Designing a nanobody against an L,D-transpeptidase domain

A lysine sits in one of the target's loops, near a leucine, offering a binder both a positive charge to pair with and a long carbon stem to lean on. The target is an L,D-transpeptidase catalytic domain-containing protein from Alphaproteobacteria, possibly just one domain of it, and the binder is a nanobody. All the structures and outcomes here were computed, with each design judged at its predicted interface, and none was measured.

Target sequence: MVNLVLTSPTTLMFGTKEYPCATGLGGIKEAKVEGDKATPAGIFGLRYIFYRPDKVETAPSNRLSCRQLTKNDGWCDDPKDPRYNNHIRLPYHARHEKLWREEDDVYDIIVVTTHNSMPVIPNNGSAIFLHVARENYVPTEGCIALSKPDLLEILKGVVPSTQLIVPKL

Starting nanobody: EVQLVESGGGLVQPGGSLRLSCAASGGIGSDDIMGWFRQAPGKEREFVAAIDWKDGPTAYADSVKGRFTISADNSKNTAYLQMNSLKPEDTAVYYCAKYNFRSHFDWGQGTLVTVSS

Residues are numbered sequentially along each chain, without an antibody numbering scheme. The lysine is the target's K37, and at the start it paired with the nanobody's D52 in CDR2. The nanobody's CDR3 made backbone hydrogen bonds to the target's R134, while its framework residues F37 and F47 rested on the target's N136, V138 and P139. A script chose the edits, and each variant was built on and compared with the parent, the best design up to that point. Every edit is to the nanobody.

The first variant combined I33L in CDR1 with R102T in CDR3. I33 had rested against the target's L25, and R102 had formed a salt bridge with the target's E141. Predicted binding was far weaker, and the variant had no reliable placement on the target. Losing the charge pair is a plausible cause, though the reshaped side chain at 33 could also have contributed.

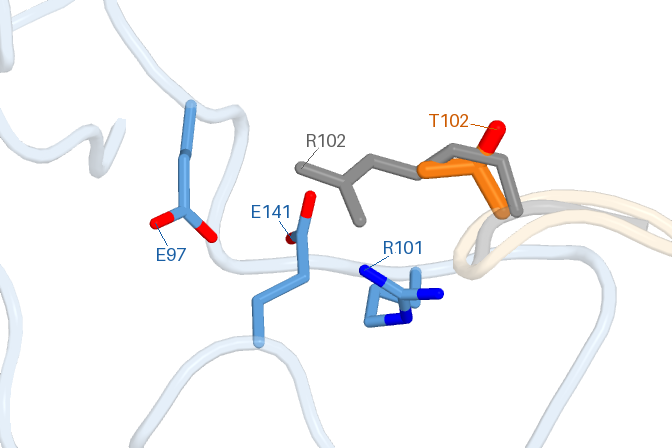
R102T near the target's E97, R101 and E141, with the old side chain in gray, the new one in orange and the target's residues in blue. Each close-up shows one of several predicted models, with close polar atoms joined by dashes; the discussion ignores those that don't recur across predictions.

R102S came with F105Y, also in CDR3. Besides the arginine's bridge to E141, this involved a phenyl ring lying against the target's E135 and V138. The variant was predicted to bind much worse, with no dependable pose to inspect. Serine cannot supply arginine's charge or reach, and tyrosine adds a polar hydroxyl to the ring, so either edit might have been costly.

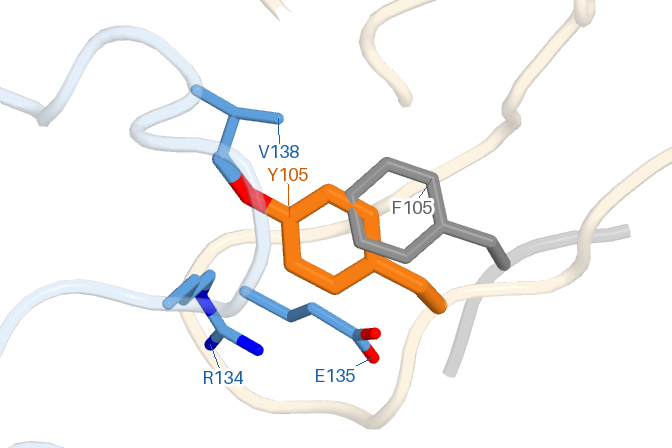
F105Y with the target's R134, E135 and V138.

D52W replaced the CDR2 aspartate that touched the target's L25 and paired with its K37. This variant was expected to be a weaker binder, and its position on the target was uncertain. Tryptophan is bulky and neutral, so it probably gave up the attraction to the lysine while demanding more room.

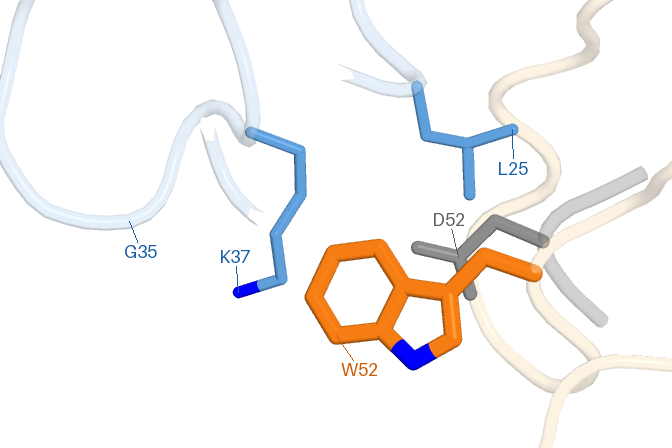
D52W beside the target's L25, G35 and K37.

R102Y and S103T changed neighboring CDR3 residues, the arginine paired with the target's E141 and a serine with a backbone hydrogen bond to the target's R134. Predicted binding was weaker, and no trustworthy pose emerged. The missing positive charge may have mattered, as may threonine's branch next to a backbone contact.

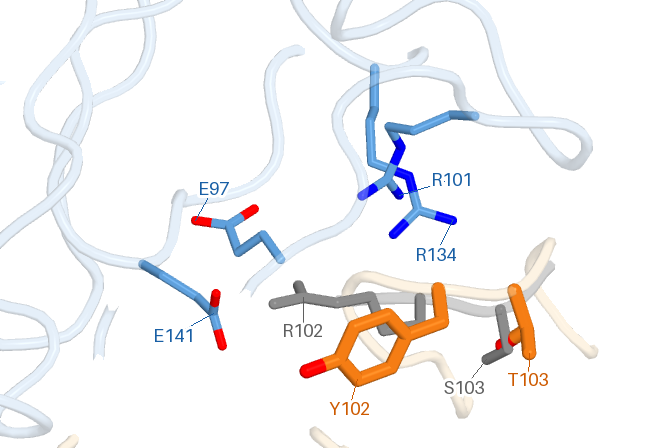
R102Y and S103T with the target's E97, R101, R134 and E141.

D31K in CDR1 was paired with P57D in CDR2. D31 had no consistent contact with the target, and P57 only grazed the target's L25 and G26. The result was predicted to bind far better and became the parent. K31 also made no lasting contact, but D57 lay against the target's K37 and formed a salt bridge with it. The nanobody's D55 now paired with that lysine too, its R102 reached the target's E97, and its D52 left L25. Surrounding the lysine with acidic groups is the likeliest explanation, although the two edits were not separated.

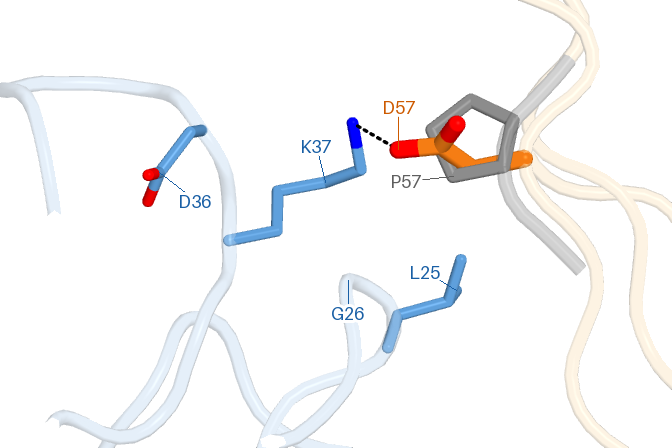
P57D with the target's L25, G26, D36 and K37.

D57E and R102H altered the aspartate paired with the target's K37 and the arginine that now bridged to the target's E97 while lying against the like-charged R101. Predicted binding was weaker. E57 kept the salt bridge, but its longer side chain packed against L25 and G26 instead of the lysine. H102 hydrogen bonded to the target's R101 and E141, with no bridge to E97. A mostly neutral histidine may be a poor substitute for arginine here, and the glutamate may also have fitted less well.

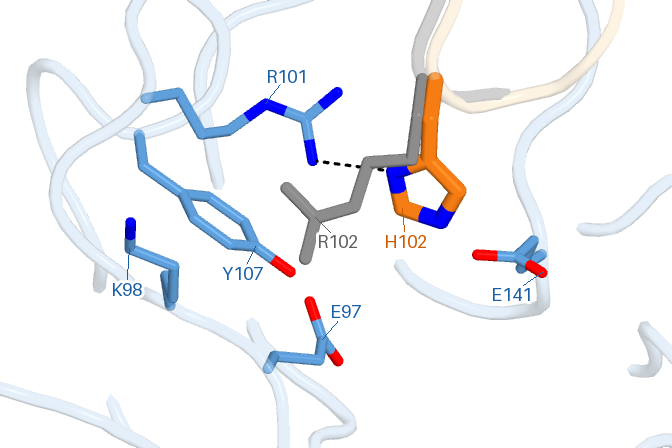
R102H among the target's E97, K98, R101, Y107 and E141.

D57I changed only the aspartate that lay against the target's K37 and paired with it. The variant was predicted to bind worse. I57 settled on the target's L25, which the nanobody's D52 also touched again, while its I33 lost contact there. With no second edit involved, this suggests that a charge pair with the lysine is worth more at 57 than hydrophobic contact with the leucine.

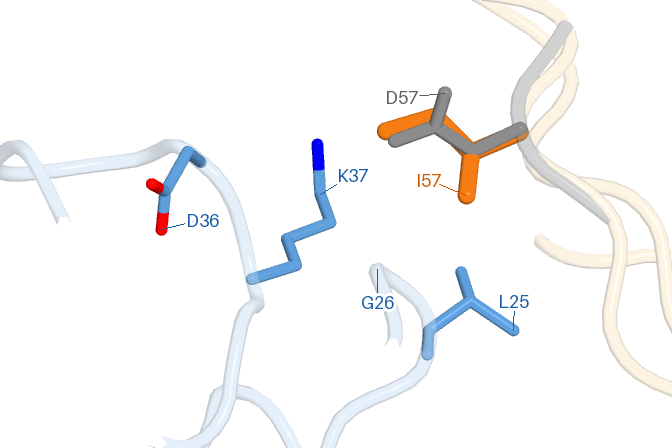
D57I with the target's L25, G26, D36 and K37.

H104P edited a CDR3 histidine that had touched the target's E103 in the starting design but had no consistent contact in the parent. It was expected to be a stronger binder, and the proline was carried forward. P104 itself only brushed the target's R134. Elsewhere, the nanobody's framework R45 gained a salt bridge with the target's E135, and its R102 gained one with E103. Proline restricts the backbone, so it may have held CDR3 in a shape that let other residues reach their partners.

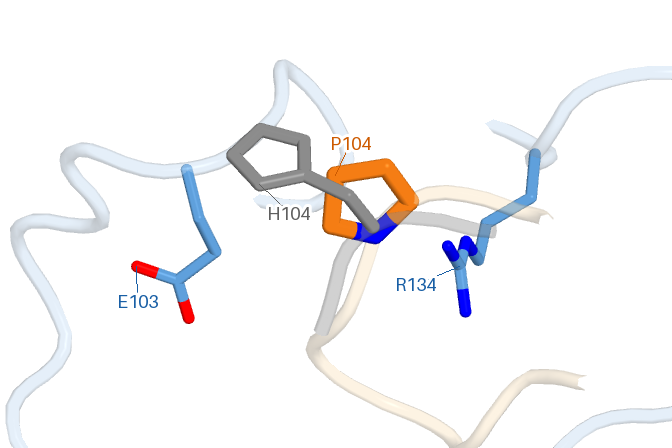
H104P near the target's E103 and R134.

N100T and F105L, both in CDR3, replaced an asparagine with a backbone hydrogen bond to the target's R134 and a phenylalanine resting on the target's V138. Predicted binding was stronger, and both edits passed into the parent. T100 kept the hydrogen bond and L105 kept the contact with V138, while the nanobody's F101 lost a backbone hydrogen bond to the target's R101. These contacts do not explain the gain, and neither edit can be credited alone.

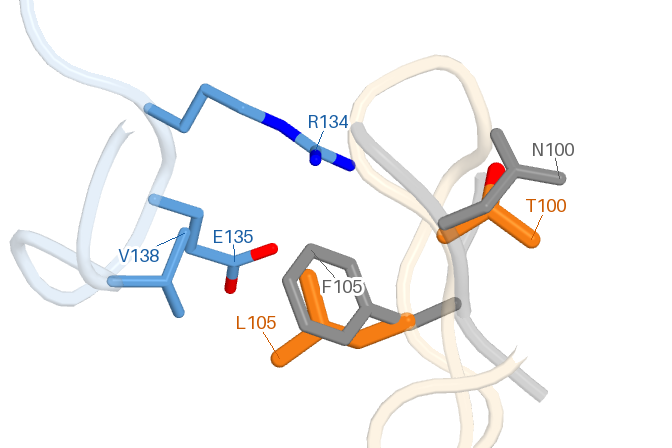
F105L and N100T with the target's R134, E135 and V138.

R102G and P104D came next. The arginine had bridged to the target's E97 and E103 and lain against its R101, and the proline had just skimmed R134. This variant was predicted to bind far worse. G102 and D104 made only glancing contacts, and the arginine's salt bridges were gone. The pair also made the loop more flexible and more negative beside the target's acidic E103 and D104, which probably compounded the loss.

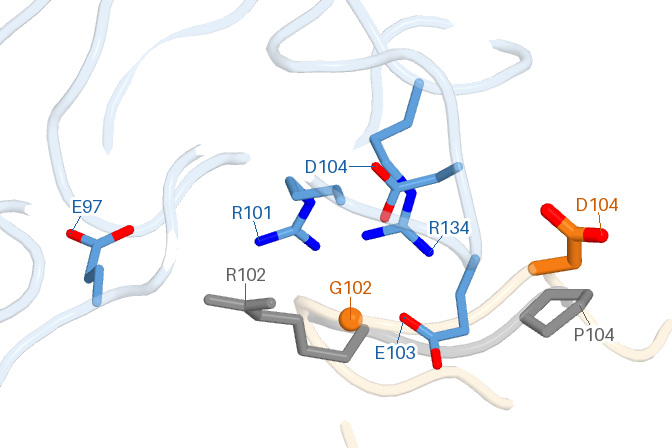
R102G and P104D with the target's E97, R101, E103, D104 and R134.

F101D was combined with L105Y. The CDR3 phenylalanine had nestled among the target's L25, K37, T140 and E141, with a backbone hydrogen bond to R134, and the leucine had rested on V138. A much weaker binder was expected, and the prediction gave no reliable pose. Aspartate would leave much of the ring's space empty and put a negative charge near E141, though the larger tyrosine at 105 may share the blame.

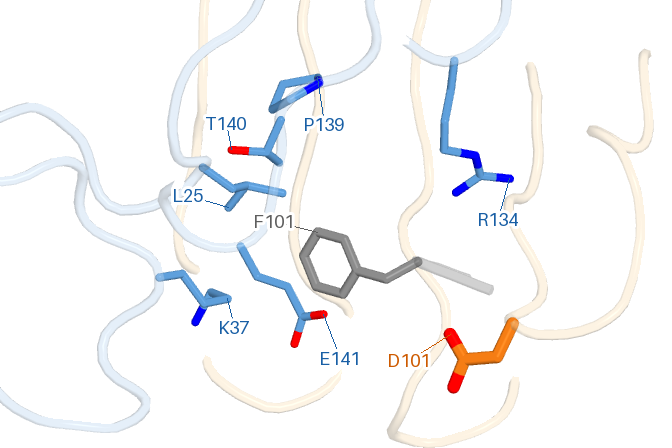
F101D, with the variant laid onto the parent's pose, among the target's L25, K37, R134, P139, T140 and E141.

D52E lengthened an aspartate paired with the target's K37, and R102T replaced the arginine paired with the target's E97 and E103. Predicted binding was far weaker. E52 kept its packing and salt bridge with the lysine, although the nanobody's D57 no longer packed there. T102 hardly reached the target. The arginine's lost bridges look like the larger cost, but the longer acid may have disturbed the arrangement around K37 as well.

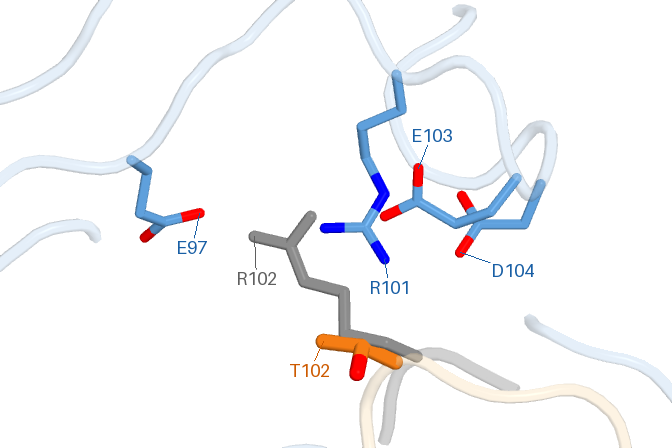
R102T with the target's E97, R101, E103 and D104.

Another variant joined F101D to S103Y, changing the ring held among the target's L25, K37, T140 and E141 and the serine whose backbone bonded to R134. It was predicted to bind much worse and could not be placed with confidence. Loss of the ring's packing is a likely reason, and a tyrosine at 103 might also crowd the loop where it runs close to the target.

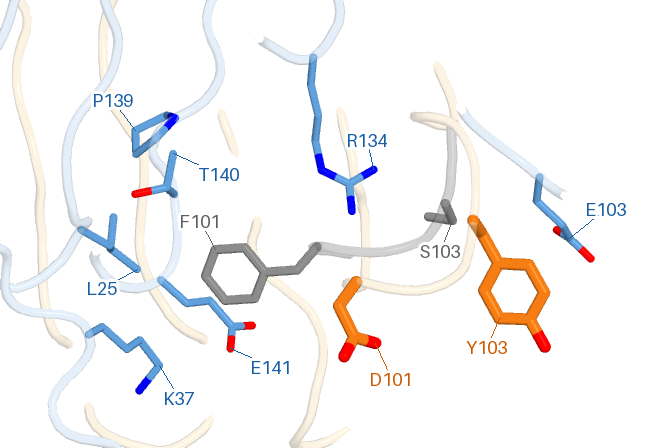
F101D and S103Y with the target's L25, K37, E103, R134, P139, T140 and E141.

F101I with S103Y put a hydrophobic side chain in place of that same well-surrounded ring, again alongside the edit to the serine bonded to the target's R134. Predicted binding was far weaker here too, with the pose unresolved. Isoleucine may be too short and branched to stand in for a flat ring, but since this variant also carried S103Y, the tyrosine alone could account for the result.

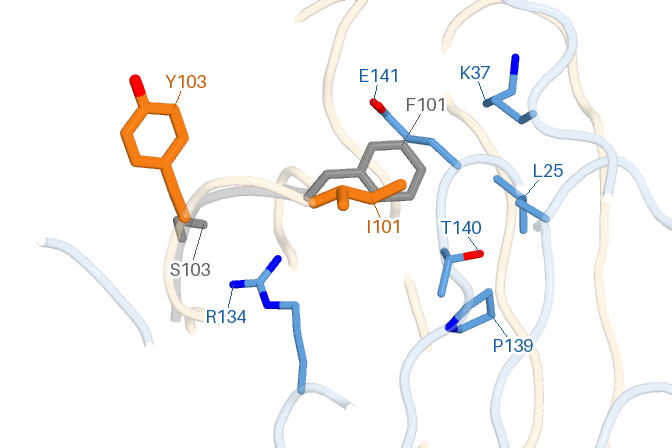
F101I and S103Y with the target's L25, K37, R134, P139, T140 and E141.

A59G removed a methyl group in CDR2 that sat against the target's L25 and P139. The variant was expected to be a far weaker binder. G59 kept only a faint touch on L25. The nanobody's I33 also lost L25, its R45 traded the salt bridge with the target's E135 for contact with N136, and its D62 came against the target's P9. The methyl probably fills a small hydrophobic gap and helps seat the whole nanobody, and glycine's flexibility may have added to the shift.

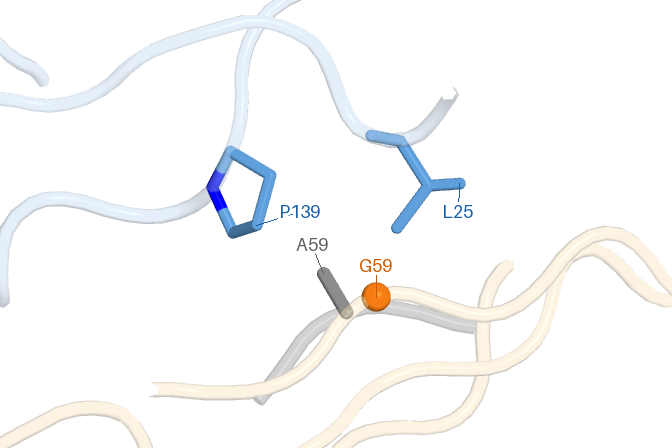
A59G between the target's L25 and P139.

D57L and R102Y exchanged two charged residues for neutral ones, the aspartate paired with the target's K37 and the arginine paired with its E97 and E103. The variant was predicted to bind worse. L57 lay against the target's G26 and K37, and Y102 rested on the target's R101 and hydrogen bonded to E141. The nanobody's D52 took over from its I33 in touching L25. The new contacts apparently did not repay the lost salt bridges.

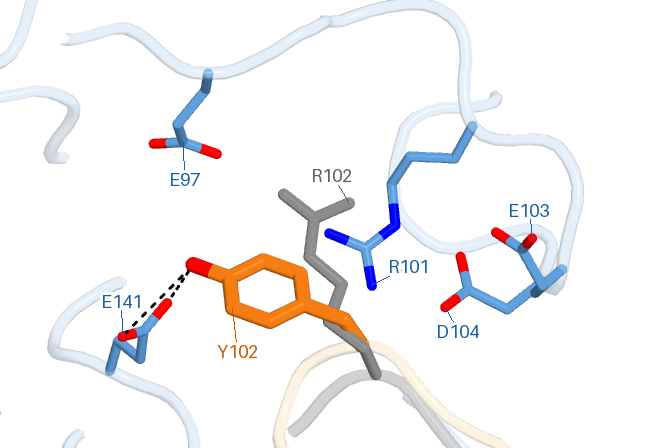
R102Y with the target's E97, R101, E103, D104 and E141.

L105M swapped the leucine resting on the target's V138 for another hydrophobic residue. Predicted binding was weaker. M105 touched the same valine, so the contacts offer no clear reason. One possibility is that the flexible, unbranched methionine pays more to settle into place than leucine does.

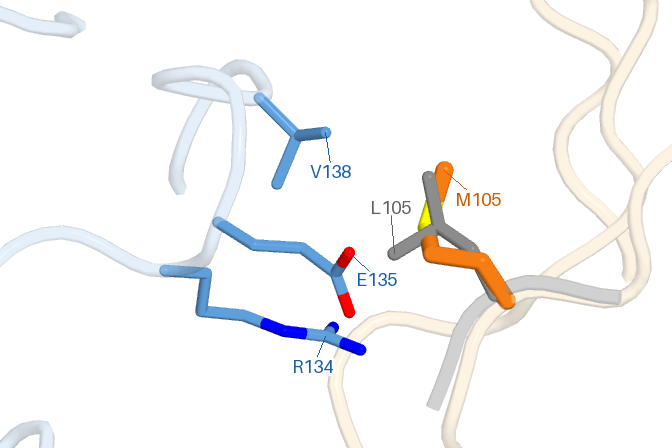
L105M near the target's R134, E135 and V138.

D57M and P104Y replaced the aspartate paired with the target's K37 and the proline at the edge of the target's R134. This variant was predicted to bind far worse. M57 spread across the target's L25, G26 and K37, while Y104 lay against the target's E103 and hydrogen bonded to its backbone. Among other shifts, the nanobody's R102 lost its bridge to E103, its I33 left L25, and its D62 lost a hydrogen bond to the target's S8. Both new side chains touched more of the target, but this likely counted for less than the lost charge pairs and the proline's restraint on the loop.

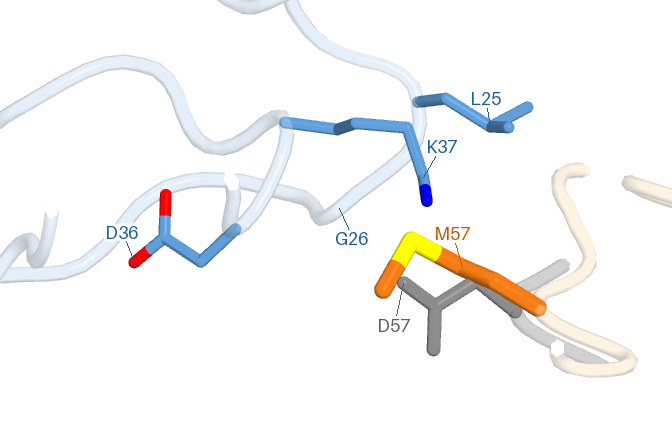
D57M with the target's L25, G26, D36 and K37.

The best design overall carried D31K, P57D, N100T, H104P and F105L. It was predicted to bind far better than the starting nanobody, and its interface was modelled with confidence.

Final nanobody: EVQLVESGGGLVQPGGSLRLSCAASGGIGSKDIMGWFRQAPGKEREFVAAIDWKDGDTAYADSVKGRFTISADNSKNTAYLQMNSLKPEDTAVYYCAKYTFRSPLDWGQGTLVTVSS

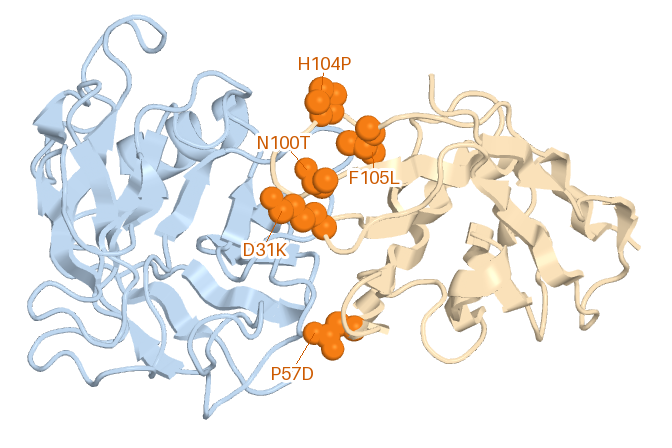
The whole final complex, with the target in pale blue, the nanobody in pale orange and the side chains that differ from the start as orange spheres.

The predictions favor a binder that answers this target's charges. The target's K37 is best met by short acidic side chains, here the nanobody's D52, D55 and D57, and single edits argue against tryptophan at 52 and isoleucine at 57. The target's E97 and E103 suit a long positive side chain at 102, even with the target's R101 close by. Every variant that replaced this arginine was predicted to bind worse, although each carried a second edit. Framework R45 adds a charge pair with the target's E135.

Between the charges, the predictions favor close hydrophobic fits: alanine at 59 against the target's L25 and P139, leucine over methionine at 105 against V138, and, on less direct evidence, phenylalanine at 101 among L25, K37, T140 and E141. They also favor a CDR3 with proline at 104 and its backbone bonds to the target's R134 intact. The changes they discourage are glycine at 59, probably tyrosine at 103 or 105, and giving up a salt bridge for extra packing.